# A nanobody against 8-oxo-dGTP diphosphatase

The target was 8-oxo-dGTP diphosphatase from Bacillales.

Target sequence: MFEQSKHLVAVSALVKNRDGHVLMVRTHLRSDTWELPGGFVDAGEPLDQAVCREFLEETGVVIRPLGISGVYYNERLHVLSVVFHAEYVSGEITVQPEEIVEAKFVDLVDSNLDEYIKRPHIQTRTLDAIRTERSVPYETWDL

Starting nanobody, numbered sequentially along the chain: EVQLVESGGGVVQPGGSLRLSCVASRILSGLYFMAWYRQTPGNQRDWLATIDIDDELGYADSVKGRFTVSRDNAKNTVYLQMNSLRPEDTALYYCRDYIRSYWGQGTLVTVSS

All structures and binding outcomes here were computed predictions, not laboratory measurements.

## CDR3 and its neighbouring loops

The first candidate combined F33H in CDR1 with I99F in CDR3, and its predicted affinity was lower than that of the starting design. The binder's Phe33 had rested against target Leu29 and Leu77, and its Ile99 against target Leu8 and Phe40. A more polar ring and a bulkier side chain may have suited these hydrophobic partners poorly, but the candidate could not be placed reliably on the target, so its contacts were unknown. The starting design remained the template, the best design so far on which the next candidate was built.

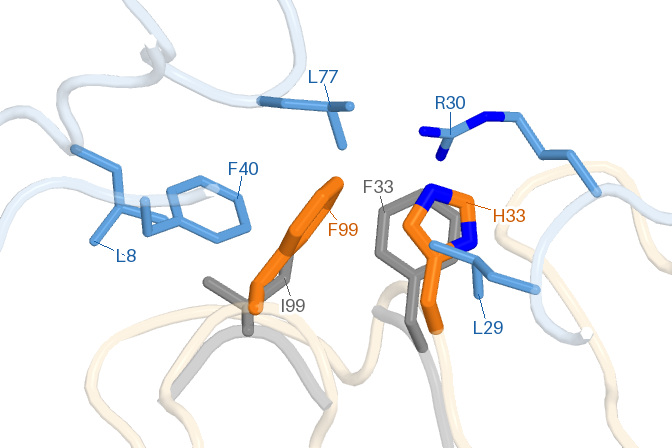
I99F and F33H are shown with old side chains in gray, new ones in orange, and target Leu8, Leu29, Phe40 and Leu77 in blue. Here and below, any dashes link polar atoms that lie close in one sampled model; the text follows the consensus of the predictions, so the two can differ.

Y98W, in CDR3, had a positive predicted effect. The tyrosine had lain against target Leu29, whereas the tryptophan also reached target His28 and Glu99. Its larger ring system probably helped by spanning these separate target loops. Trp98 entered the template.

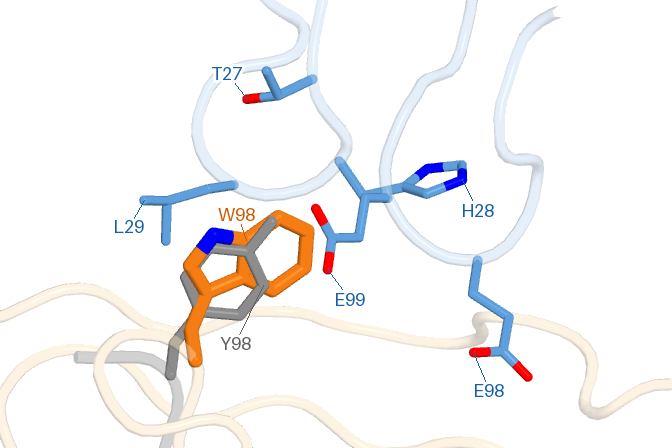
Y98W is shown beside target His28, Leu29 and Glu99.

With D52W and D54Q in CDR2, the modelled interaction got weaker. Binder Asp52 had only grazed target Arg119, while Trp52 settled against target Leu29 and Arg30, and binder Phe33 gained contact with target Phe40. However, the neutral Gln54 merely leaned on target Arg76, where Asp54 had formed a salt bridge. Either the lost charge or the added bulk could have been responsible, and neither substitution was kept.

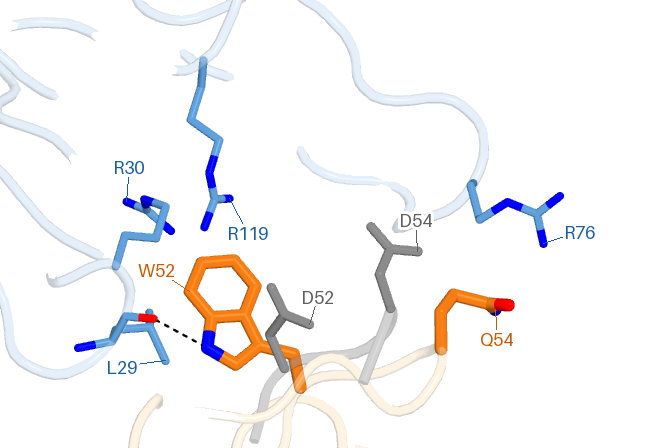
D52W and D54Q appear with target Leu29, Arg30, Arg76 and Arg119.

The candidate carrying D54E and I99Y was less likely to bind, by the model. Glutamate preserved the charge at binder position 54, but the longer side chain lost the salt bridge to target Arg76. Binder Tyr99 stayed on target Phe40, traded Leu8 for Leu29 and hydrogen-bonded to Arg30, while the binder's framework Trp103 gained contact with target Glu98. These gains apparently did not offset the losses, and the template stood.

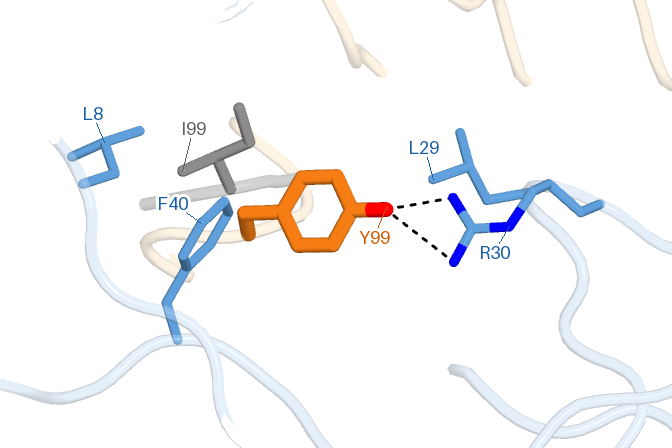
I99Y is drawn among target Leu8, Leu29, Arg30 and Phe40.

## Around the target's Leu29 loop and Leu77

G58N, in CDR2, was predicted to be advantageous. The glycine had made no lasting contact, but the asparagine hydrogen-bonded to target Ser31 and to the backbone of target Leu29. An amide can both donate and accept hydrogen bonds, which plausibly suited the polar groups of this loop. The substitution was carried forward.

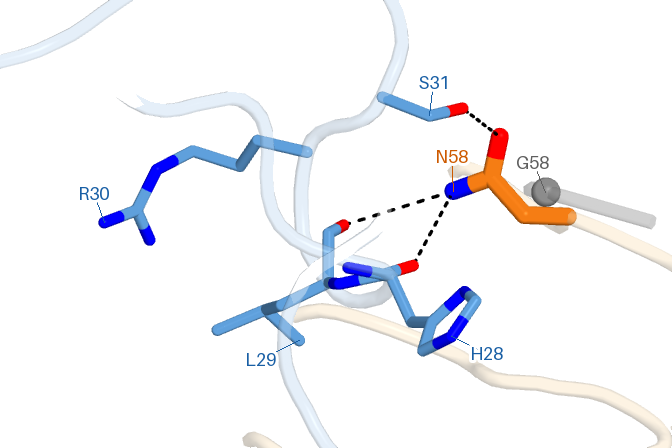
G58N is shown next to the target loop from His28 to Ser31.

Together, Y32F, D52G and R100Q, spread across the three CDRs, raised predicted affinity and joined the template. Binder Phe32 lay on target Leu77 as the tyrosine had, suggesting that the hydroxyl was dispensable. Gly52 gave up the aspartate's faint contacts with target Leu29 and Arg119, and Gln100 lost the arginine's brush with target Leu8. Removing charges that lacked firm partners may have lowered the cost of shedding water, though no single substitution could be credited.

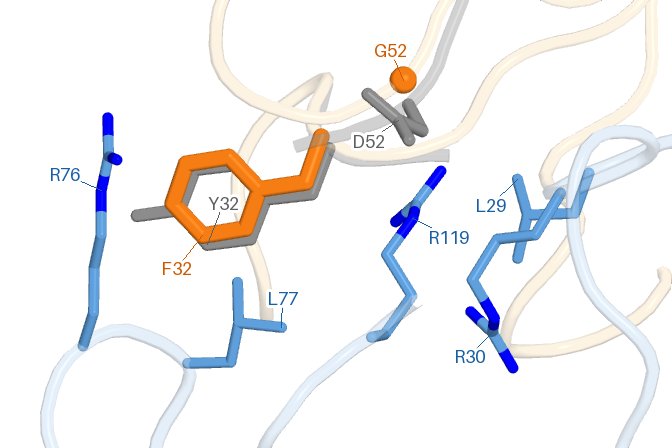
Y32F and D52G appear with target Leu29, Leu77 and Arg119.

The next candidate brought S29Y, F32I and F33Y to CDR1 and I99V to CDR3, and the modelled interaction grew stronger. Binder Tyr29 sat against target Leu8, which the serine had hardly reached. Binder Tyr33 kept target Leu29 and exchanged Leu77 for Phe40, although later models of it showed the Leu77 contact too. The smaller Ile32 and Val99 retained their predecessors' partners, target Leu77 and target Leu8 and Phe40 respectively. The group may have fitted this hydrophobic surface more closely, and all four substitutions were adopted.

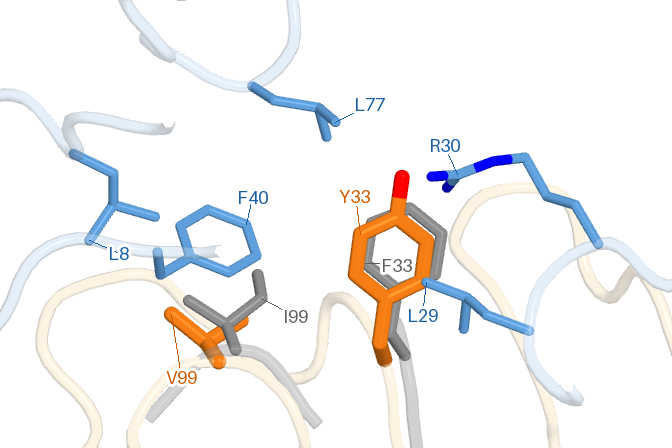
F33Y and I99V are shown with target Leu8, Leu29, Phe40 and Leu77.

## The interface rim and the target's Leu8 and Phe40

L57K, in CDR2, was predicted to be tolerated, leaving binding about the same. Neither leucine nor lysine engaged the target consistently, which probably explained why the added charge mattered so little. The template kept Leu57.

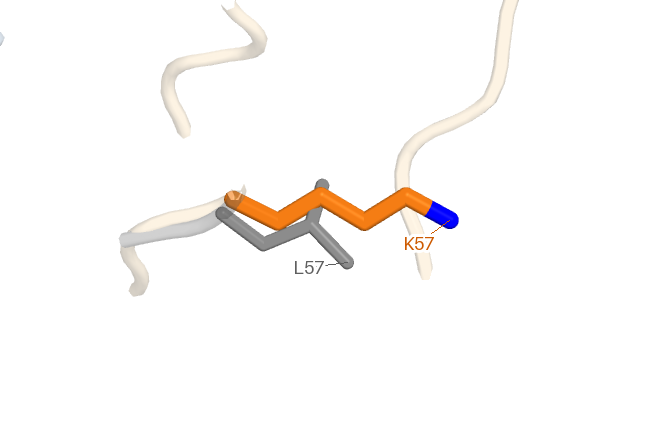
L57K is shown with no target residue near enough to draw.

V99F, in CDR3, had a strongly negative predicted effect. Phenylalanine met the same target strand residues as valine, Leu8 and Phe40, but elsewhere binder Leu28 lost contact with target Lys6. The local contacts did not explain so large a drop. One inference was that the ring was too big for the site and disturbed the binder's seating, consistent with the earlier candidates bearing aromatics here. The template retained Val99.

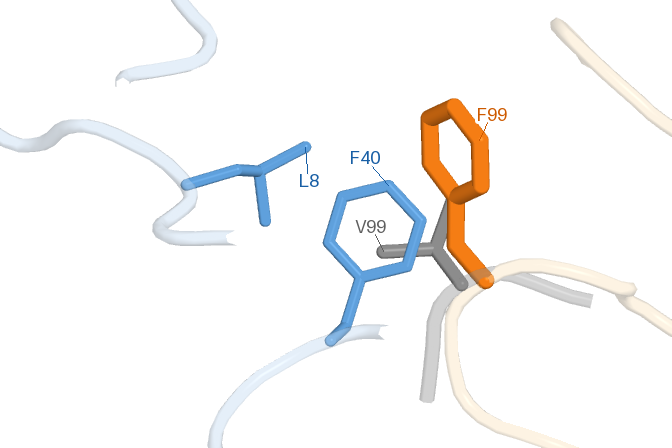
V99F is drawn beside target Leu8 and Phe40.

Pairing L28T in CDR1 with Q100G in CDR3 made the nanobody more likely to bind, by the model. Binder Leu28 had rested on target Lys6 and binder Gln100 had skimmed target Val41, whereas neither replacement held a contact. The contacts therefore offered no explanation for the gain, though the result suggested that touching Lys6 was not essential. Both substitutions passed into the template.

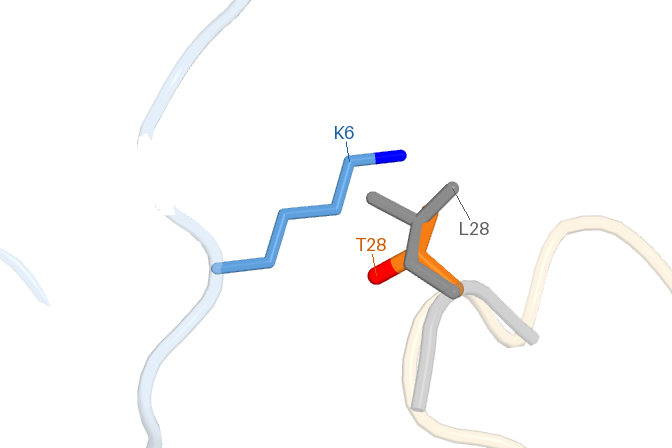
L28T is shown with target Lys6.

## The target's charged loops and hydrophobic patches

The combination of I32D, E56Q, R96K and S101P was predicted to be severely damaging. In CDR1, the new aspartate only grazed target Leu29 and Leu77, where isoleucine had given Leu77 a hydrophobic partner. In CDR2, binder Glu56 had sat near the like charge of target Asp32 but formed a salt bridge with target Arg119. Glutamine removed that repulsion while reducing the bridge to a hydrogen bond.

In CDR3, Lys96 lost the arginine's packing and salt bridge with target Glu99 despite keeping its charge, and Pro101 swapped the serine's faint contact with target Glu99 for one with Asp42. Binder Asn58 gained a hydrogen bond to the backbone of target His28, and binder Trp98 reached target Thr27. The lost salt bridges and hydrophobic packing probably outweighed these additions, but their shares could not be separated. The template was unchanged.

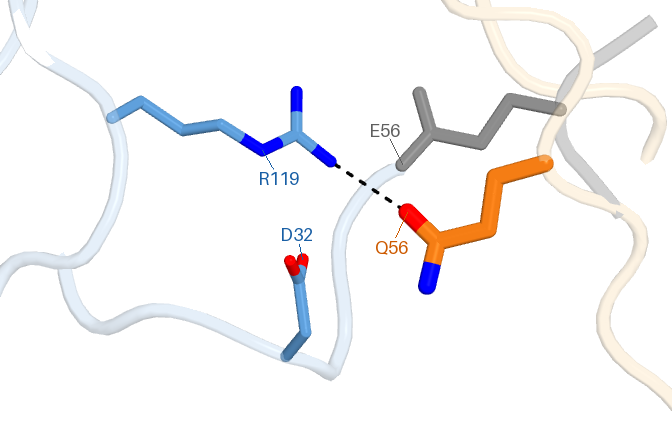
E56Q appears with target Asp32 and Arg119.

Predicted affinity fell with T50Y, in CDR2. Both side chains lay against target Leu29, but only the threonine hydrogen-bonded to the backbone of target His28. Binder Asn58 also shifted its backbone hydrogen bond from target Leu29 to His28. The large ring seemed to disturb a polar arrangement that the small threonine supported, and Thr50 stayed in the template.

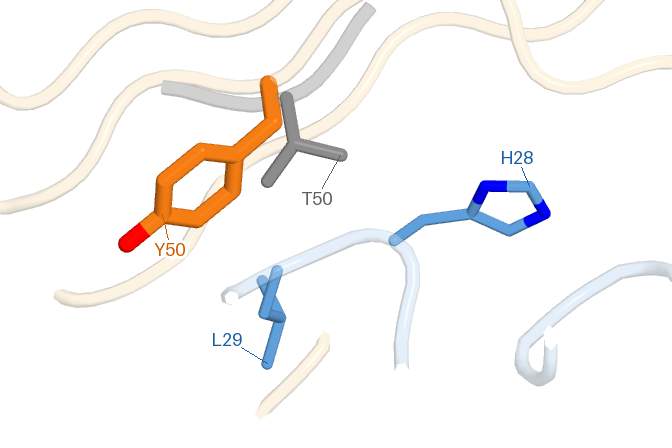
T50Y is shown beside target His28 and Leu29.

N58T and R96Y together weakened the modelled interaction. Binder Thr58 only brushed target His28, losing the asparagine's hydrogen bonds to target Leu29 and Ser31. Binder Tyr96 hydrogen-bonded to target Glu99 in place of the arginine's salt bridge and packing. Polarity alone was apparently not enough, with reach or charge also mattering. Neither substitution was retained.

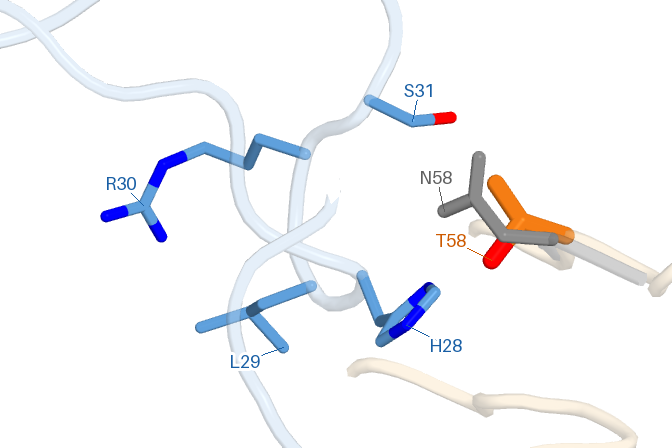
N58T is drawn alongside target His28, Leu29, Arg30 and Ser31.

A candidate with Y33A, I53W, D54E and V99M was far less likely to bind, by the model. Binder Tyr33 had covered target Leu29, Phe40 and Leu77, while alanine scarcely reached Leu29. In CDR2, Trp53 spread over that same patch, where Ile53 had met only Leu77. Binder Ile32 lost target Leu77, and binder Glu56 no longer sat near target Asp32. This time Glu54 preserved the salt bridge to target Arg76, and Met99 kept valine's contacts with target Leu8 and Phe40. A ring supplied from another loop may have been a poor replacement for Tyr33, although any of the four substitutions could have contributed. All were discarded.

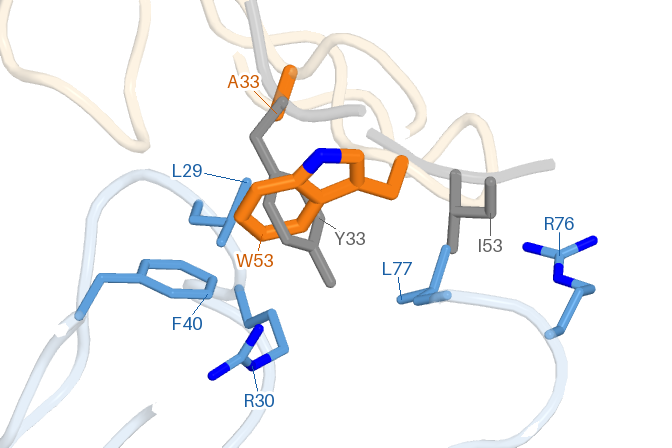
I53W and Y33A appear with target Leu29, Phe40, Arg76 and Leu77.

For Y29F, Y33F and V99T, the predicted effect was negative. Binder Phe29 added target Lys6 and His7 to its contact with Leu8, and binder Phe33 and Thr99 kept their predecessors' partners. Binder Thr28 picked up target Lys6, while binder Trp103 lost target Glu98. The contacts gave no clear cause, though placing threonine's hydroxyl against target Leu8 and Phe40 may have been costly. The template stayed as it was.

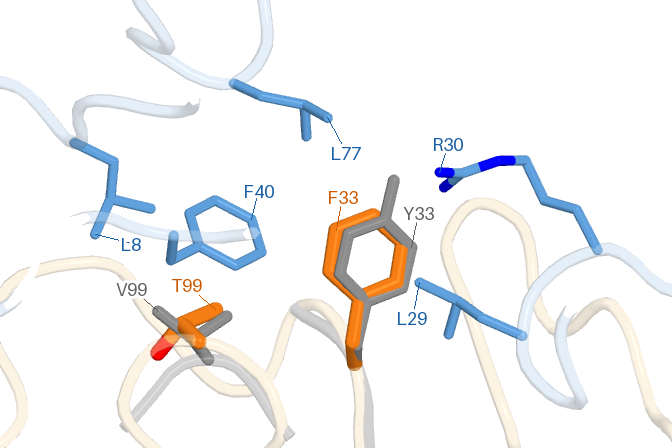
Y33F and V99T are shown among target Leu8, Leu29, Phe40 and Leu77.

## The whole interface

The best design was the template completed by L28T and Q100G, which also carried S29Y, Y32I, F33Y, D52G, G58N, Y98W and I99V relative to the start. Its predicted affinity was far higher than that of the starting nanobody, and its interface was modelled with confidence.

Final sequence: EVQLVESGGGVVQPGGSLRLSCVASRITYGLIYMAWYRQTPGNQRDWLATIGIDDELNYADSVKGRFTVSRDNAKNTVYLQMNSLRPEDTALYYCRDWVGSYWGQGTLVTVSS

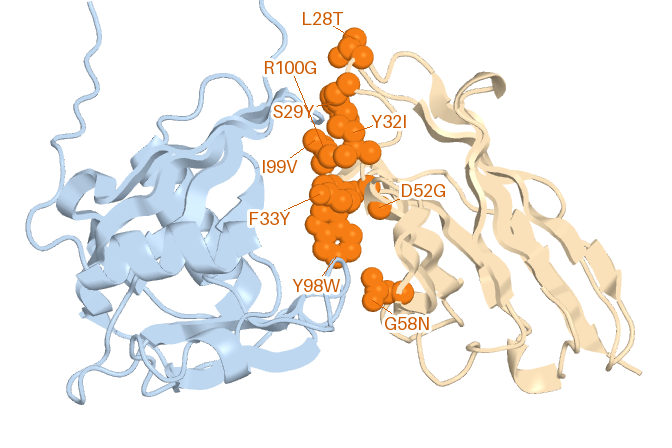
The final complex is shown with the target in pale blue, the binder in pale orange and the side chains that differ from the start as orange spheres.

The predictions favored well-fitted hydrophobic cover for target Leu8, Leu29, Phe40 and Leu77. The binder supplied it with tyrosines at 29 and 33, isoleucines at 32 and 53, and a compact aliphatic residue at 99. Along the target loop from His28 to Ser31, single substitutions gave the clearest evidence, favoring a large aromatic at binder position 98, an amide at 58 and the small, hydrogen-bonding threonine at 50.

The favored design also paired binder Asp54, Glu56 and Arg96 with target Arg76, Arg119 and Glu99, respectively. Its framework contributed through Trp47 on target His28 and through Tyr37, Arg45 and Trp103 on target Glu98, although these positions were never varied.

The predictions argued against aromatic bulk at binder positions 50 and 99. Less certainly, because the substitutions came in groups, they disfavored a charge at 32, loss of the ring at 33, a polar residue at 99 and replacement of the salt-bridging residues, even with side chains of the same charge.